The binder covered a surface of Sorangium polyhydroxyalkanoic acid synthase where a largely hydrophobic helix face lies beside a short loop and a set of strands. The starting design was a 120-residue nanobody.

Target sequence: MNHTVHHDLNDEEAKSAVLRAMAKYCDRYAEYAPSIFWSDERRADLALSFKGFTLSGRLELRPRAVDFAIDMPLPLRMFNRMAIAAIDAEVRRCIDDAHRDRARRRAPSAVAQEAL

Starting nanobody: QVQLVETGGGLVQAGGSLRLSCAASGNISSINIMGWFRQAPGKQRELVAAINVGGITYYADSVKGRFTISRDNTKGSVYLQMNSLKPEDTAVYYCAAKLRGNVGPDYDYWGRGTQVTVSS

Co-folded model of the target and the binder:
């Protein structure tokens, strides 16, 4: 099952937002041994263990988009829509945070205070 | 600080096998993922296989079914069994380790590499 989240961030901003989302998921689901295997700068395989099953996914960073794919084992396929919705919500949240962070970096007073 | 040492490289005929070993030393309890990268002359370094502390594995499509990664968490060692070797597998093979909390593409520690040469 494939899903795409669109954004207007540049490549570095989008990568940072996705890395923050992935770090949050790895912390939240630490007991399921989540792993992220980057094959290159833009593509990663995701995996975690749940009740003896390995749940798998793929991620690709494209200009203006983040692609996801989820491969659920047969007994868990009824949860595909729920899993996609949860990933979409978290990625959109991290994209929104990145937009706010971009606005903060362009606000001179905030930058001057941090730079002491 | 983590140090990684690769062994087991060499020259082998096409269709042959090699077993690479990587020993980690130092603060090995902080390592989540250990993996093997390879770099052929004129090519970019690529991830070949990786394994996390829980035993979940990754393989590049080009090596699936021929290579097997395994890990001894007690010794801090990772192994790559390479079967049915092809001339295209010729490269310097690097062991790498990724710490807990690092979700990015860059690995935190690297070995010096071991040469694998597959002759036709």
């Amino acid at each position: 099952m494939n899903h795409t989240v669109h954004h207007d961030l540049n490549d570095e901003e989008a990568k940072s937002a996705v890395l923050r989302a992935m770090a949050k998921y790895c912390d939240r689901y630490a007991e399921y041994a989540p792993s992220i295997f980057w094959s290159d700068e833009r593509r990663a395989d995701l995996a975690l263990s749940f009740k003896g099953f390995t749940l798998s996914g793929r991620l690709e960073l494209r200009p203006r988009a983040v692609d996801f794919a989820i491969d659920m084992p047969l007994p868990l396929r009824m949860f595909n829509r729920m899993a996609i919705a949860a990933i979409d919500a978290e990625v959109r949240r991290c994209i929104d945070d990145a937009h706010r962070d971009r606005a903060r970096r362009r606000a001179p007073s905030a930058v001057a205070q941090e730079a002491l | 600080q983590v140090q990684l040492v690769e062994t087991g490289g060499g020259l082998v005929q096409a269709g042959g096998s090699l077993r690479l070993s990587c020993a980690a030393s130092g603060n090995i309890s902080s390592i989540n993922i250990m993996g093997w990268f390879r770099q052929a002359p004129g090519k970019q370094r690529e991830l070949v296989a990786a394994i996390n502390v829980g035993g979940i594995t990754y393989y590049a499509d080009s090596v699936k079914g021929r290579f097997t990664i395994s890990r001894d968490n007690t010794k801090g060692s990772v192994y790559l069994q390479m079967n049915s070797l092809k001339p295209e597998d010729t490269a310097v093979y690097y062991c790498a380790a990724k710490l807990r909390g690092n979700v990015g593409p860059d690995y935190d520690y690297w070995g010096r590499g071991t040469q694998v040469t597959v002759s036709s």

All structures and outcomes described here were computed predictions, and none was checked by experiment. Residues are numbered sequentially along each chain rather than by an antibody scheme.

In the starting model, binder I33 (CDR1) and A50, I56 and Y58 (CDR2) gathered around target F37, while binder N52 hydrogen-bonded to target S35 and the A33 backbone. In CDR3, binder V103 rested against target L19, M22, A23 and C26 on the helix and I36 on a strand. Binder K98 hydrogen-bonded to the backbone of target I36. Each round altered the baseline, meaning the best design up to that point.

## Round 1: G101R

With G101R in CDR3, predicted binding was unchanged relative to the baseline. Neither glycine nor arginine made a lasting contact with the target, so the added charge apparently found no partner. The substitution was not kept.

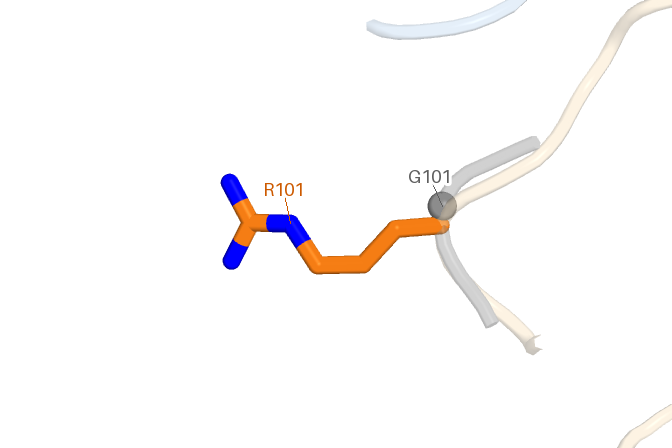
G101R, with no target residue near enough to draw; close-ups show old side chains in gray, new ones in orange and target residues in blue. These views use one predicted model apiece and draw its polar contacts as dashes; the text goes by what most predictions agree on, which may be fewer bonds.

## Round 2: Y58W

Under Y58W in CDR2, predicted affinity went up. Like tyrosine, tryptophan lay against target F37 and D45, but it also hydrogen-bonded to D45. The indole probably suited this spot by combining a broad aromatic face with an NH donor for the carboxylate. Elsewhere, binder N32 gained packing and a hydrogen bond with target S35, while binder I56 left target F37 and L48. Y58W entered the baseline.

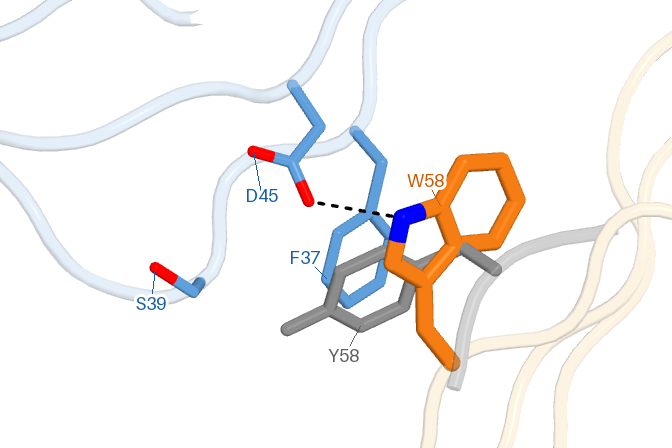
Y58W with target F37, S39 and D45.

## Round 3: V53F

In the model, V53F in CDR2 seemed to disfavor complex formation. Valine had only grazed target A33, whereas phenylalanine pressed against it. However, packing was lost between binder N32 and target S35, and between binder framework residue L47 and target F37. Accommodating the ring may have cost more than it returned, and it was dropped.

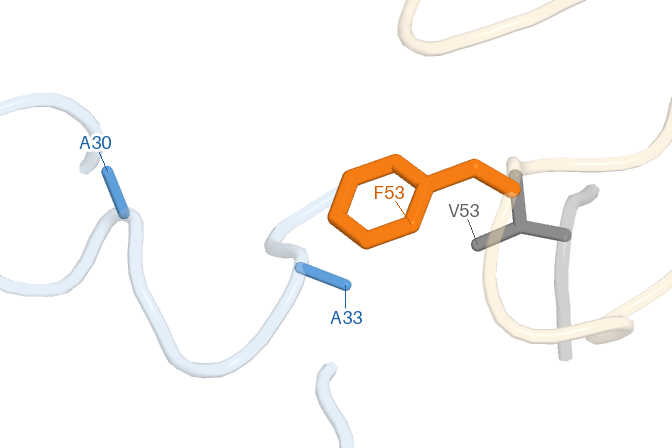
V53F with target A30 and A33.

## Round 4: Y107W

The net result of Y107W in CDR3 was essentially unaffected predicted binding. Tryptophan turned a glancing contact with target F37 into real packing, and binder T56's predecessor at that position, I56, met target T54. Other binder residues already surrounded target F37, so further coverage may have added little. Y107 stayed.

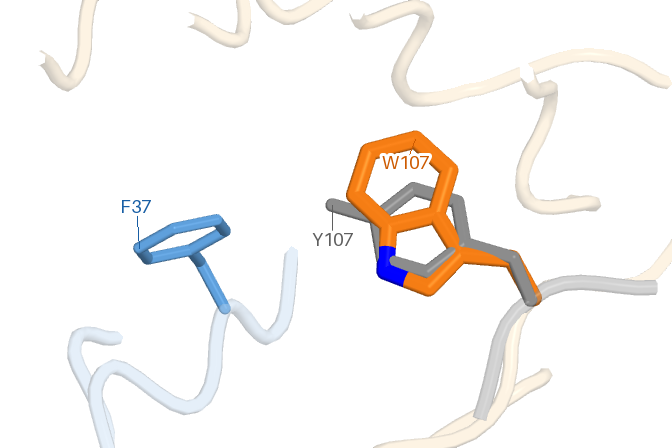
Y107W with target F37.

## Round 5: V53P and I56T

Computed affinity after V53P and I56T, both in CDR2, was improved. Binder position 53 traded a faint contact with target A33 for one with S35, and position 56 still only brushed target A47 and T54. These contacts did not explain the gain. Proline may have stiffened the loop, or threonine may have better suited an exposed site, but neither was tested alone. Both were carried forward.

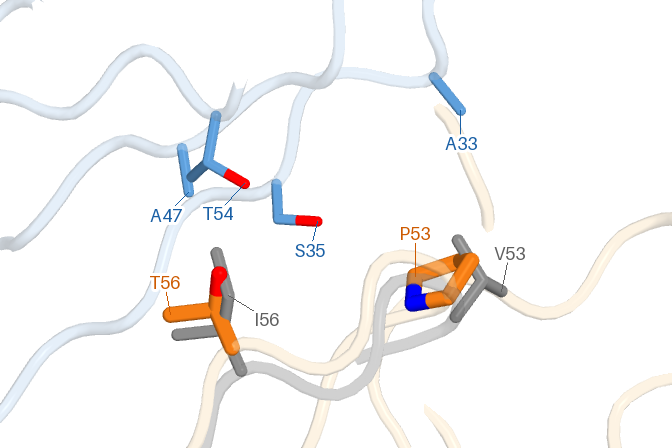
V53P and I56T with target A33, S35, A47 and T54.

## Round 6: W58H

With W58H, predicted binding was greatly weakened relative to the baseline. Histidine retained the packing against target F37 and D45 and the hydrogen bond to D45. Yet the nanobody shifted, and its N32 lost hydrogen bonds to target A33, P34 and S35. A donor alone thus seemed insufficient, and the larger ring may have helped seat the binder. W58 was retained.

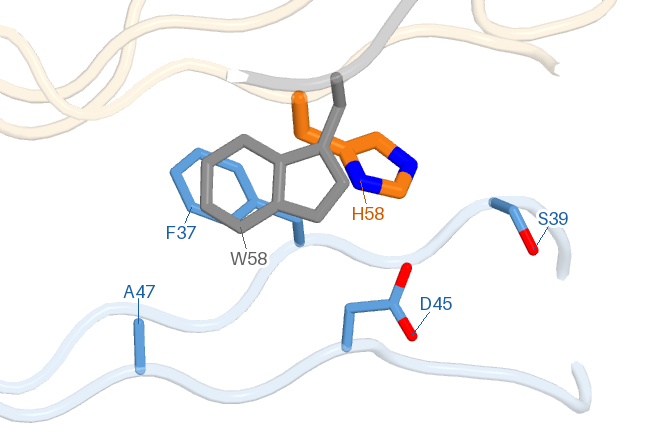
W58H with target F37, S39, D45 and A47.

## Round 7: N32H

Under N32H in CDR1, modelled affinity went down. Asparagine had hydrogen-bonded to target S35 and the backbone of A33 and P34; histidine kept only the P34 bond. Binder K98 also lost its bond to target I36. The compact amide, able both to donate and to accept, probably fitted this loop better than a ring. N32 stayed.

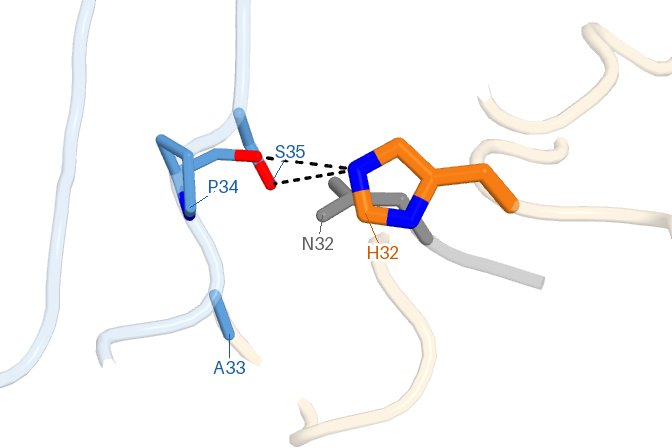
N32H with target A33, P34 and S35.

## Round 8: N102D and P105G

Together, N102D and P105G in CDR3 were predicted to strongly disfavor complex formation. Binder position 102 lost its light touch on target I36, and glycine scarcely reached target W38, where proline had packed. Removing the proline ring may have loosened the loop, although the new charge could also have contributed. Neither was kept.

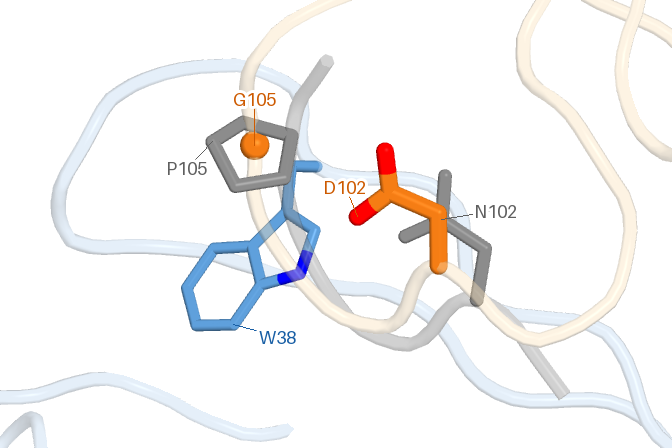
N102D and P105G with target W38.

## Round 9: G54S

On balance, G54S in CDR2 left predicted binding unaffected. Serine, like glycine, only skimmed target S49, and its hydroxyl gained no hydrogen bond to the target. A small side chain appeared to be tolerated without benefit, and the baseline stood.

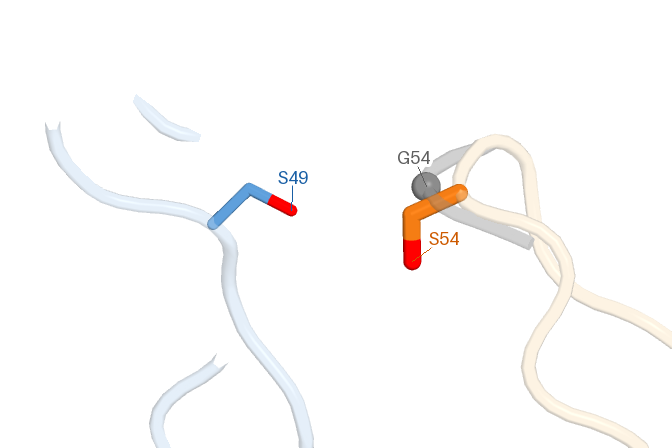
G54S with target S49.

## Round 10: G54E

Expected affinity after G54E was reduced. Glutamate packed against target A33 in place of glycine's slight contact with S49. Binder N32 lost its bond to the target A33 backbone and its packing on S35, and binder R100 lost its bond to the target A30 backbone. Since serine was tolerated, glutamate's length or charge was the likely cause. G54 remained.

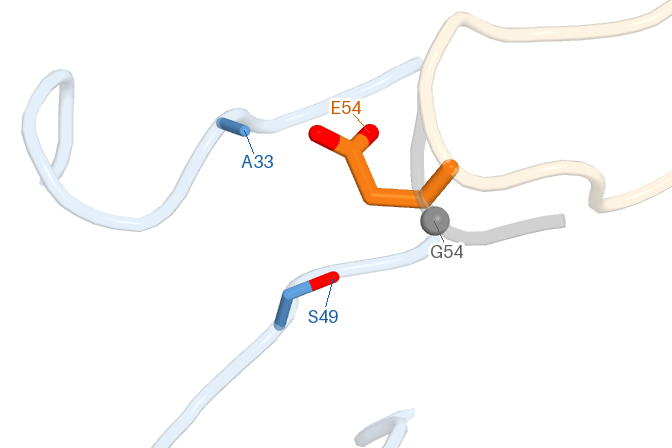
G54E with target A33 and S49.

## Round 11: I33V and N52L

With I33V in CDR1 and N52L in CDR2, computed binding was weakened. Valine only brushed target S35 and F37, where isoleucine had packed. Leucine still lay against target S35 but lacked the amide to hydrogen-bond with it. Binder W58 also lost its hold on target D45. Either substitution could have been responsible, and both were discarded.

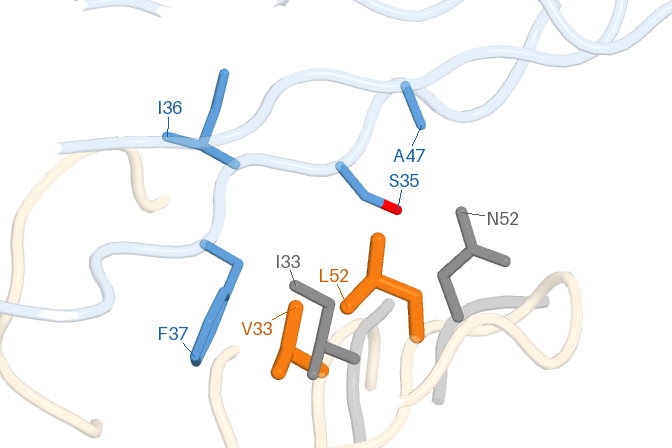
I33V and N52L with target S35, I36, F37 and A47.

## Round 12: W58Y and G104V

Under W58Y and G104V, predicted affinity fell. Tyrosine packed against target F37 and S39 but gave up the packing and hydrogen bond with D45. In CDR3, valine settled against target L19, which glycine had hardly reached. The decline agreed with the preference for tryptophan in round 2, though the valine's own effect was unresolved. The baseline was kept.

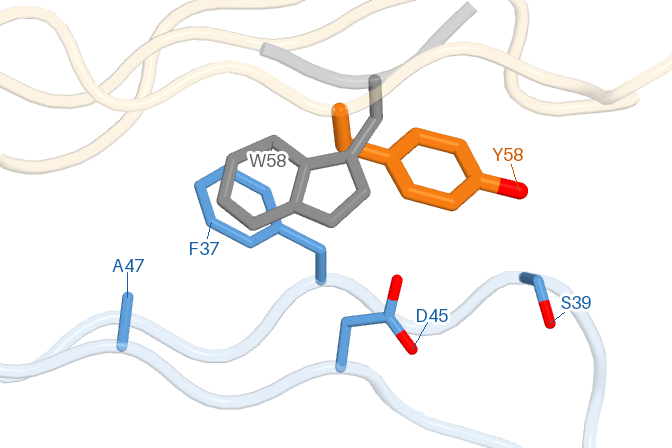
W58Y with target F37, S39, D45 and A47.

## Round 13: V103I and Y107D

In the model, V103I and Y107D in CDR3 seemed to heavily disfavor complex formation. The nanobody could not be placed reliably, so no new contacts could be read. Isoleucine may have overfilled valine's site between the target helix and I36, or aspartate may have been unwelcome beside hydrophobic target F37. The pair was rejected.

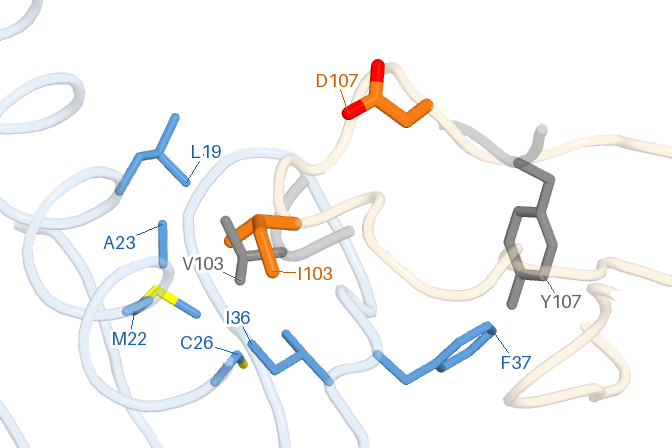
V103I and Y107D with target L19, M22, A23, C26, I36 and F37.

## Round 14: K98D and G104T

The upshot of K98D and G104T in CDR3 was much poorer predicted binding. Aspartate, short and lacking a side-chain donor, did not replace lysine's hydrogen bond to the target I36 backbone, and threonine only grazed target W38. The binder moved, and its N32 lost bonds to target A33 and P34. Loss of the lysine was a plausible but unisolated cause. Neither change was adopted.

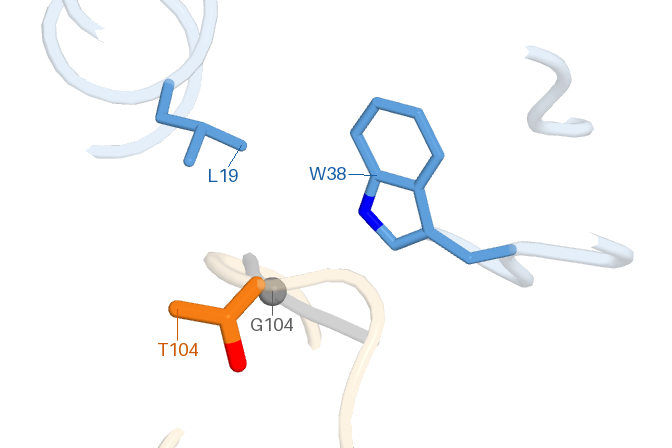
G104T with target L19 and W38.

## Round 15: N32G and Y107G

Modelled affinity after N32G and Y107G was sharply reduced. Neither glycine held a steady contact, which removed binder N32's bonds to target A33, P34 and S35 and binder Y107's marginal contact with target F37. The nanobody repositioned, and its N52 lost the bond to target S35. The missing amide offered one explanation, but added flexibility in either loop could have mattered. The baseline stood.

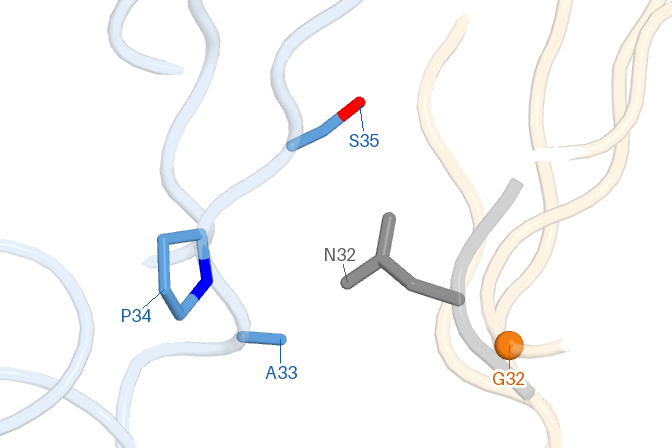
N32G with target A33, P34 and S35.

## Round 16: I33V

With I33V alone, predicted binding was weakened relative to the baseline. Valine still packed against target F37 but no longer against S35. The binding position shifted, and binder N32 lost its hydrogen bonds to target A33, P34 and S35. Isoleucine's extra carbon probably helped seat CDR1, and I33 was retained.

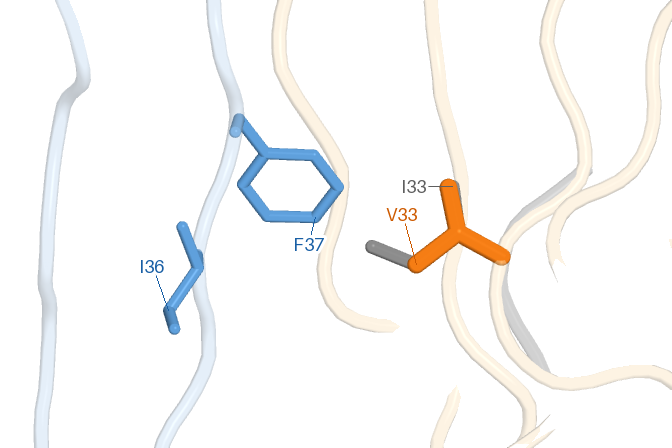
I33V with target I36 and F37, the old binder laid onto the new pose.

## The resulting design

The best design carried Y58W, V53P and I56T. It was predicted to bind far better than the starting nanobody, and its interface was modelled with moderate confidence.

Final nanobody: QVQLVETGGGLVQAGGSLRLSCAASGNISSINIMGWFRQAPGKQRELVAAINPGGTTWYADSVKGRFTISRDNTKGSVYLQMNSLKPEDTAVYYCAAKLRGNVGPDYDYWGRGTQVTVSS

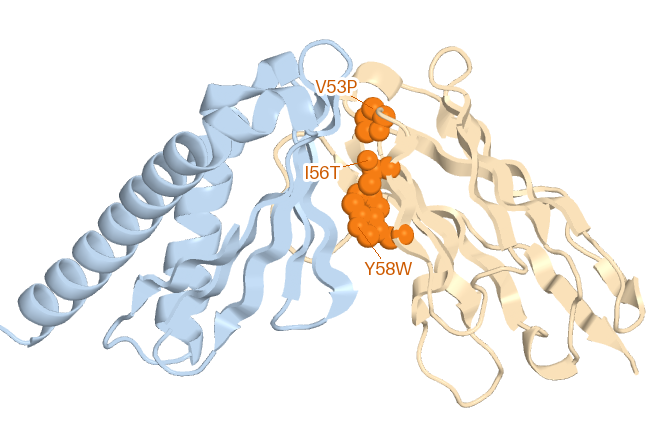
The final complex, with the target in pale blue, the binder in pale orange and side chains that differ from the start as orange spheres.

## What the predictions favored

The predictions favored a binder that surrounded target F37 with hydrophobic groups, supplied here by binder I33, L47, A50 and W58. Tryptophan at binder position 58, which also bonded to target D45, outperformed tyrosine and histidine, and isoleucine at position 33 outperformed valine. Along target A33 to S35, the favored partners were the small amides of binder N32 and N52. Loss of N32 contacts recurred in weaker designs, even when the substitution lay elsewhere.

In CDR3, the favored design set V103 against the target helix, P105 against target W38, and the donors K98 and R100 on the target backbone. The case for keeping K98, V103 and P105, as for N52, rested on contacts and paired substitutions, and R100 was never varied. Binder P53 and T56 were likewise supported only as a pair.

The predictions argued against shrinking binder residues 33 and 58, replacing N32, or placing a bulky ring at 53 or a long acidic side chain at 54 near target A33. Larger side chains at binder positions 101 and 107 brought no gain. Added contact at the margins appeared to count for less than preserving the packing around target F37 and the neighboring hydrogen bonds.